User: The target is a Nudix hydrolase domain-containing protein from Vagococcus, possibly just one domain of it.

Target sequence: MEELFTIYNAQQQPTKKTGVRGIPLKKGEYRMVVTVLLFNYQNELLIQQRSSNKNSFPNLWDFSASGQVLADEPVFKGAERELHEELGISINLADTPSRFVCSFEEGWDHYFFVQQDIDMSQLKLQKEEVQHVAFVTQSEFDQLVESGDFIPYLFNPMIFDLFYQTSEHKKH

Starting minibinder: MDPSYTFIVYLDDVSDEEFERRGEEIERLLREKLGLDDEDSELRIAYDEDDDGRRRPIYEIYPPDKRHIR

Structure prediction before any mutation:
Amino acid sequence: MEELFTIYNAQQQPTKKTGVRGIPLKKGEYRMVVTVLLFNYQNELLIQQRSSNKNSFPNLWDFSASGQVLADEPVFKGAERELHEELGISINLADTPSRFVCSFEEGWDHYFFVQQDIDMSQLKLQKEEVQHVAFVTQSEFDQLVESGDFIPYLFNPMIFDLFYQTSEHKKH
Amino acid sequence: MDPSYTFIVYLDDVSDEEFERRGEEIERLLREKLGLDDEDSELRIAYDEDDDGRRRPIYEIYPPDKRHIR
């Protein structure tokens, strides 16, 4: 079972090459990753706790959903697919472009800010990947980061600020 | 020299004045909350549009080498 992905260049443009998950990229080759931050209308962030079986960061808290973009898949479709696979959430993101993009060594991470109330009782967690979910305020999120219980992403200290600066809901 | 991190932020549907103000606020937040006030780090900023006409500040950060932060 093989996951294929489109290889991109340093300008985020697709190349004609296709990569295979698990085979290292060459210098100058990049993959696309999506990260979804789902906020409710109380401006609380939906976070997920990684399964104890994960090879990296087991039991740490992570953003709402994330994963690699597949071959021939636009980034917004990758965000929809990861939300659905990990949490059972179906949200149309065709008109919701990523709000910021961050480079890392092997790729570009596209961050999607999504604001929608959801019914927590209707989520369907992919139990091999996700053990718990929660909505957190900024203060609660900051405490998880400070205590070492959230994955130590570089932008953790300003993720809520980025949400406010890129959103039409500034007074919230 | 290549930056350690490149951040691209999209500021849709705002006036030119608001675009400039928010770009500057994000710069301020980067310096304060990511510890980029240190003389050992450098932040370079450019403003452009993507192929869809979306206006965006681009922040290039040159901190001491940090491996594998996503």

Where is the site?

Advisor: The binder's first strand pairs with the target strand spanning R99 to S103, while its helix lies against target residues from L154 to Q165. All structures and binding effects here are predictions, and experiments might show something different.

User: What does Y5W/T6D/R21Q do to the binder?

Advisor: In the first strand, Y5 touches target L154, and T6 hydrogen-bonds to target S103 and touches W108. Helical R21 sits near the target's similarly charged K170. The variant is predicted to diminish binding greatly. No reliable complex emerges; aspartate, a poor strand former, may disturb the pairing.

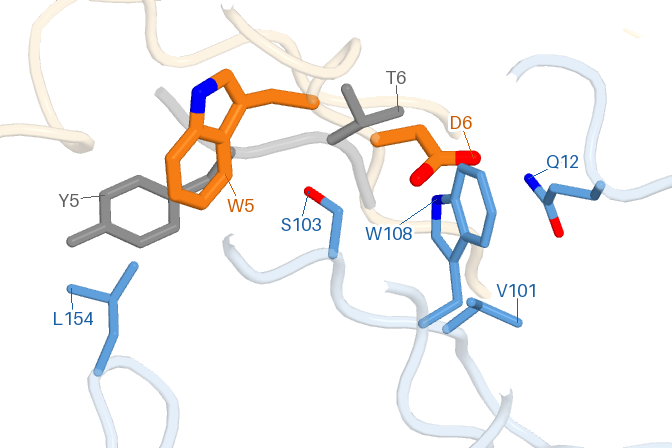
Y5W/T6D near target S103, W108 and L154, with old side chains gray, new ones orange and target residues blue. These views use one predicted model apiece and draw its polar contacts as dashes; some don't hold up in repeat predictions, and the text doesn't count them.

User: And V9A/L29M/R54E?

Advisor: V9 touches target F100, helical L29 meets target D161, and third-strand R54 contacts target P97 and S98, close to R99. Predicted binding is about unchanged, so the starting design stays. A9 keeps its contact and M29 adds target M158 and L162, but E54 disengages. These effects may cancel.

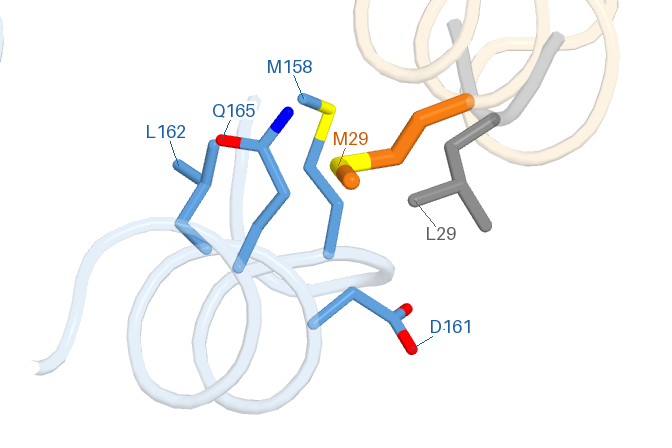
L29M beside target M158, D161 and L162.

User: What about T6V/L11D/E18G?

Advisor: T6 pairs with target S103, loop residue L11 grazes target Q165 and T166, and helical E18 forms a salt bridge with target K170. The predicted loss is large. V6 keeps the pairing, but D11 and G18 make no lasting contact and the binder shifts. Glycine may loosen the helix, and aspartate may suit leucine's place poorly.

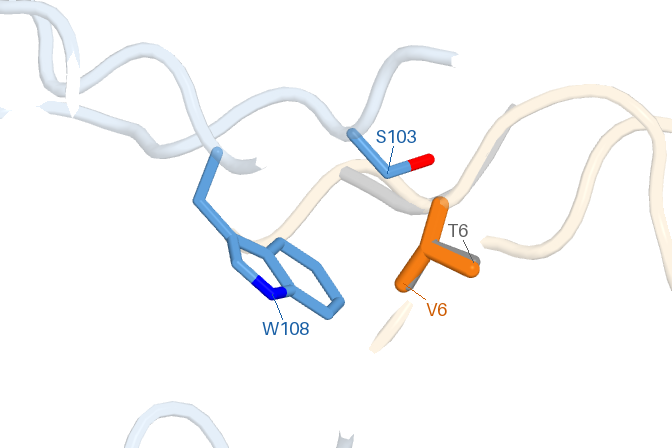
T6V beside target S103 and W108.

User: How does F7Y/K66P/R70L fare?

Advisor: F7 rests against target C102 and F155. In the binder's tail, K66 has no stable partner, while R70 contacts target F104 and D109. The variant is predicted to boost binding and becomes the best design so far. Y7 adds target F100, while neither P66 nor L70 engages. Broader aromatic packing or a proline-stiffened tail could be responsible.

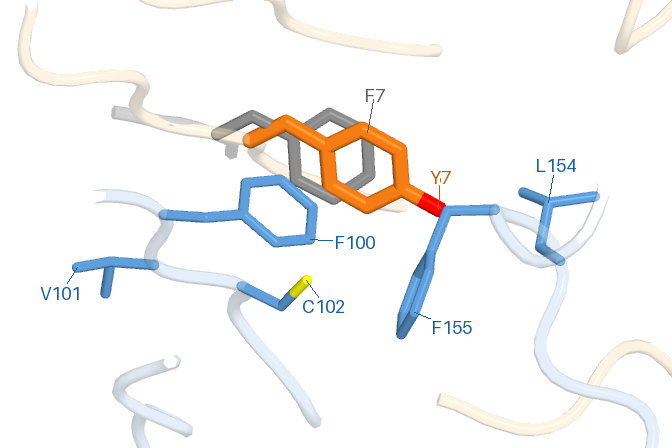
F7Y among target F100, C102 and F155.

User: What happens with T6V/Y7L/D65G on that design?

Advisor: T6 contacts target S103 and W108, Y7 touches target F100, C102 and F155, and loop residue D65 lacks a partner. Predicted binding holds level, and the changes are dropped. L7 loses target C102, but binder L30 and L34 reach target F155, perhaps compensating.

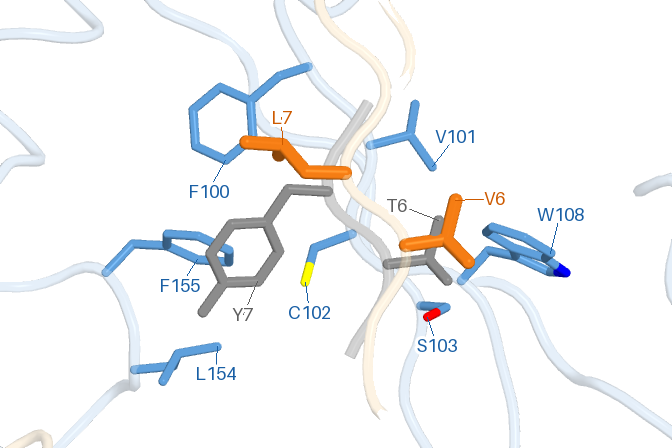
T6V/Y7L near target F100, S103, W108 and F155.

User: And T6V/D38G/L70R?

Advisor: T6 again meets target S103 and W108, while loop residues D38 and L70 have no lasting contacts. A predicted gain makes this the best design so far, with Y7 and P66 retained. V6 keeps the strand pairing, and G38 stays unengaged. The restored R70 lies against target F104 and Y153, forms a salt bridge with D109 and bonds backbone to backbone with L154. Binder Y7 also gains a hydrogen bond to the target's F155 backbone. Anchoring the tail probably helps, though no change is isolated.

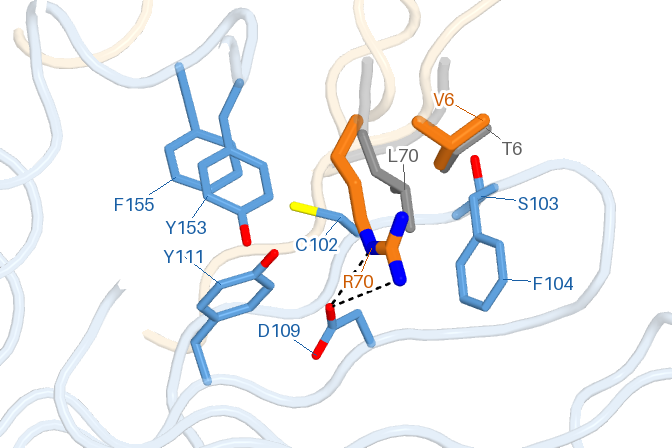
L70R/T6V near target S103, F104, D109 and Y153.

User: What does Y7L/Y10F/R21Q do?

Advisor: Y7 occupies the target's F100, C102 and F155 pocket, Y10 lies along target R99, and R21 brushes target Q165. The variant is predicted to diminish binding. L7 loses the C102 contact and the hydrogen bond, while F10 keeps its backbone pairing but leans on target V101 instead. Leucine was tolerated earlier, so the cost may lie in the other changes or in tyrosine's newly acquired bond.

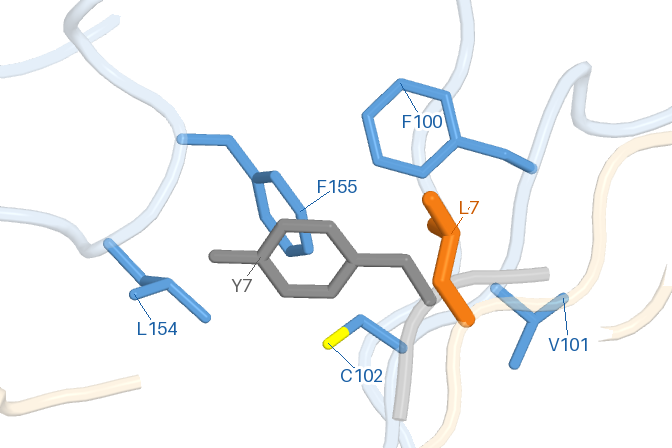
Y7L among target F100, C102 and F155.

User: How about Y7I/H68R/I69A?

Advisor: Y7 sits in that pocket. In the tail, H68 touches target P152, Y153 and L154, and I69 touches target F57, I151 and Y153. The result is a predicted loss. I7 keeps the packing without the hydrogen bond, and both new tail residues let go. Alanine is probably too short for that hydrophobic patch.

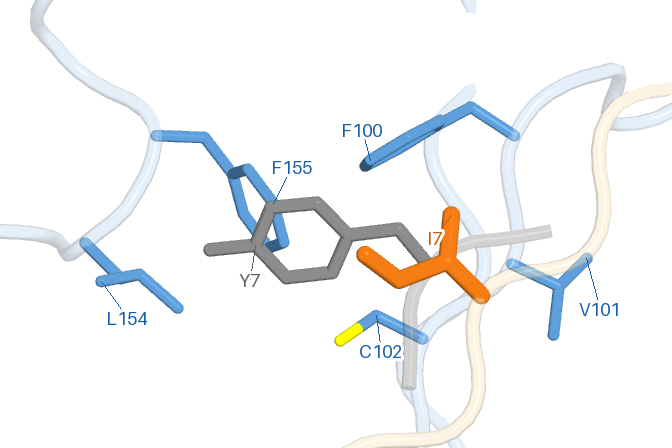
Y7I beside target F100, C102 and F155.

User: And Y7I/L11V/I69A?

Advisor: Along with pocket residue Y7 and tail anchor I69, this replaces L11, which skims target Q165 and T166. Predicted binding falls steeply. I7 touches only target F155, and V11 and A69 hold nothing. Comparison with the previous variant suggests that L11 may support the binder's own shape, although position 68 also differs.

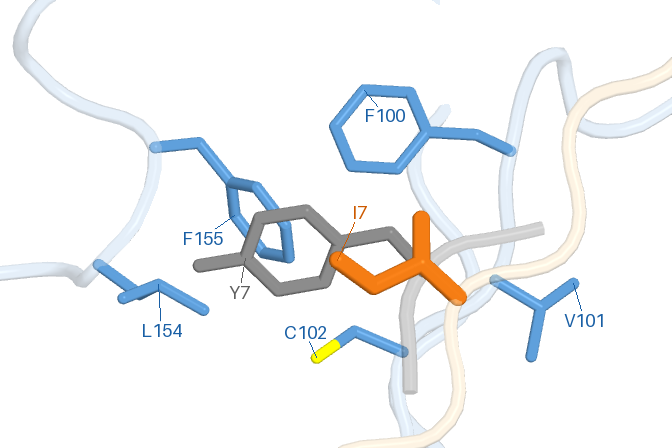
Y7I near target F100, L154 and F155.

User: What comes of Y10E/L34Y/H68D?

Advisor: Y10 pairs with target R99, helical L34 meets target L154, P157 and M158, and H68 covers target P152 to L154. A large loss is predicted, with no dependable placement of the binder. Tyrosine might crowd the helix contact, and aspartate might suit the tail's nonpolar site poorly.

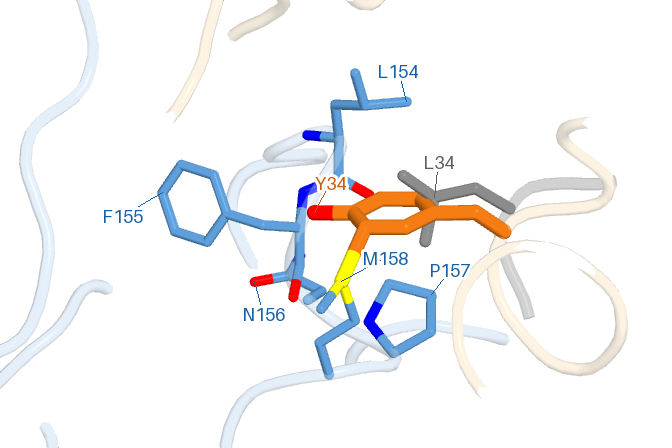
L34Y near target L154, P157 and M158.

User: What about L29Y/P63A/H68Q?

Advisor: L29 touches target M158 and D161, loop residue P63 touches target L154, and H68 lies against the same target loop. This is predicted to diminish binding sharply. The bound arrangement is too uncertain for contacts to explain why, though a bulkier helix face and looser tail are plausible causes.

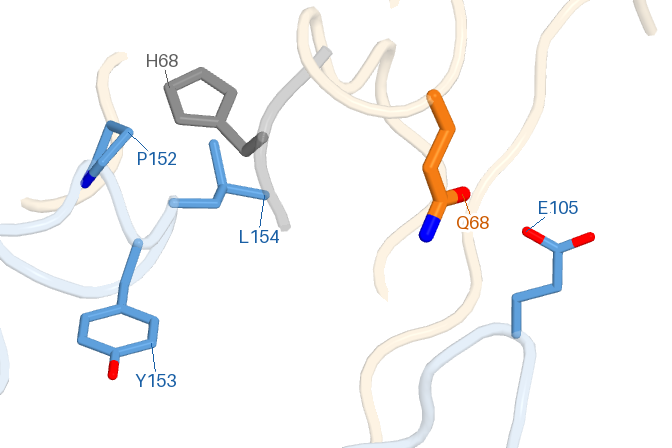
H68Q, overlaid on the earlier design's pose, near target P152, Y153 and L154.

User: And Y7V/D12N/H68F?

Advisor: Y7 fills the pocket, loop residue D12 forms a salt bridge with target R99, and H68 covers target P152 to L154. There is a predicted loss. V7 retains only target F100 and F155, while N12 and F68 disengage. Binder D13 also loses its bridge to R99, so weaker charge pairing may contribute.

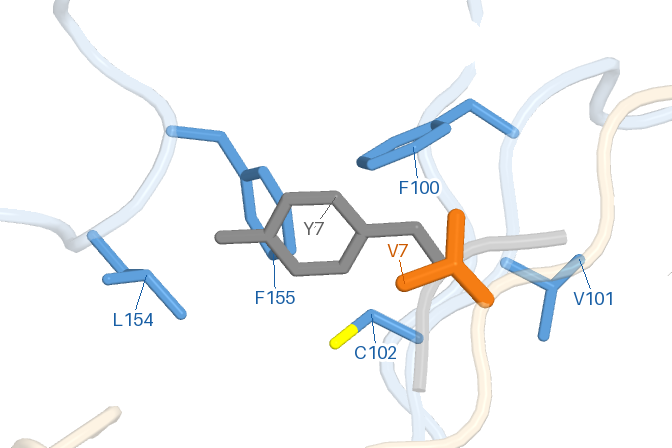
Y7V among target F100, C102 and F155.

User: How does Y7F/L11Y/I69L do?

Advisor: Y7 hydrogen-bonds to target F155, L11 lightly touches target Q165 and T166, and I69 meets target F57, I151 and Y153. The predicted loss is large. F7 adds target L162 and Y11 bonds to target Q165, but the hydroxyl's bond disappears, L69 detaches and contacts with target R99 thin out. Even similar side chains may spoil a close fit, though the bulky Y11 could also be responsible.

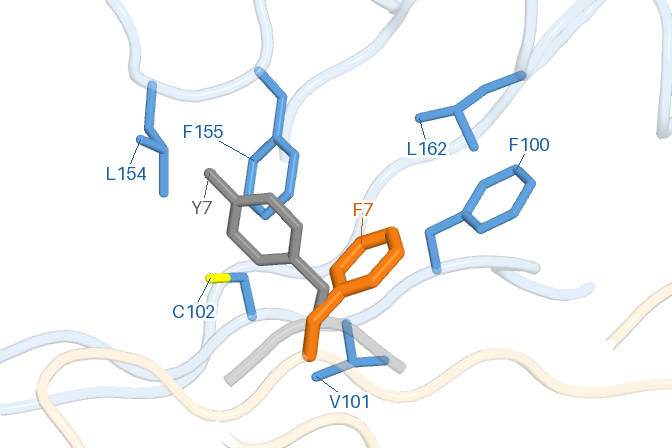
Y7F among target F100, C102, F155 and L162.

User: What happens with Y7V/L34R/R54N?

Advisor: Y7 holds the pocket, L34 rests on target L154, P157 and M158, and R54 contacts target P97 and the S98 backbone. Binding is predicted to diminish greatly. V7 loses target C102, N54 disengages, and R34 bonds to the target's L154 backbone but leaves P157 and M158. A charge probably fits this hydrophobic surface badly.

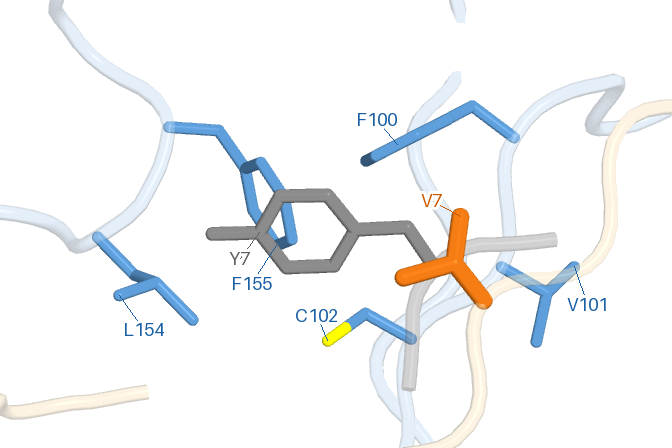
Y7V near target F100, L154 and F155.

User: And Y7L/R22K/H68Q?

Advisor: Y7 sits in the pocket, helical R22 bonds to the target's Q165 backbone, and H68 touches target P152 to L154. The variant brings a predicted loss. K22 preserves arginine's contacts, so likelier causes are Q68 letting go and L7 losing the hydrogen bond and target C102.

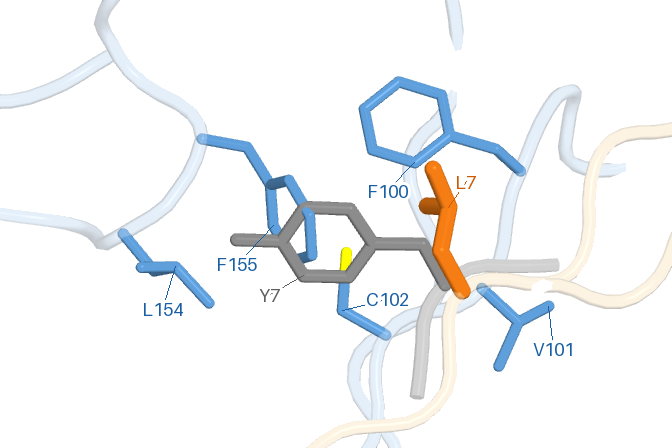
Y7L beside target F100, C102 and F155.

User: Which design is best overall?

Advisor: It carries T6V/F7Y/D38G/K66P, with R70 restored, and shows a large predicted gain over the start.

Its sequence: MDPSYVYIVYLDDVSDEEFERRGEEIERLLREKLGLDGEDSELRIAYDEDDDGRRRPIYEIYPPDPRHIR

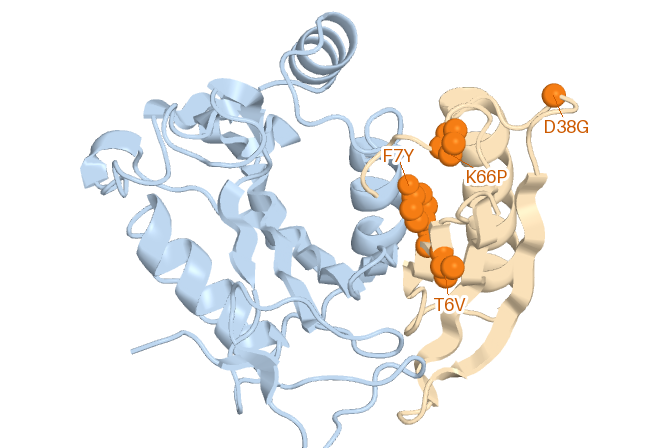
The final complex, with the target pale blue, the binder pale orange and side chains that differ from the start as orange spheres.

User: What does this target want from a binder?

Advisor: The predictions favor a strand whose positions 6, 8 and 10 pair with target S103, V101 and R99, with tyrosine at 7 supplying both packing and a hydrogen bond. Acidic residues at 12 and 13 complement target R99. On the helix, leucines at 29, 30 and 34 cover the area around target M158, and K33 pairs with target D161. In the tail, H68 and I69 fit around target Y153, while R70 reaches target D109.

They disfavor aspartate at 6, tyrosine or arginine at 34, and replacing L11, H68 or I69. Because the changes came in groups, each single-position preference remains an inference.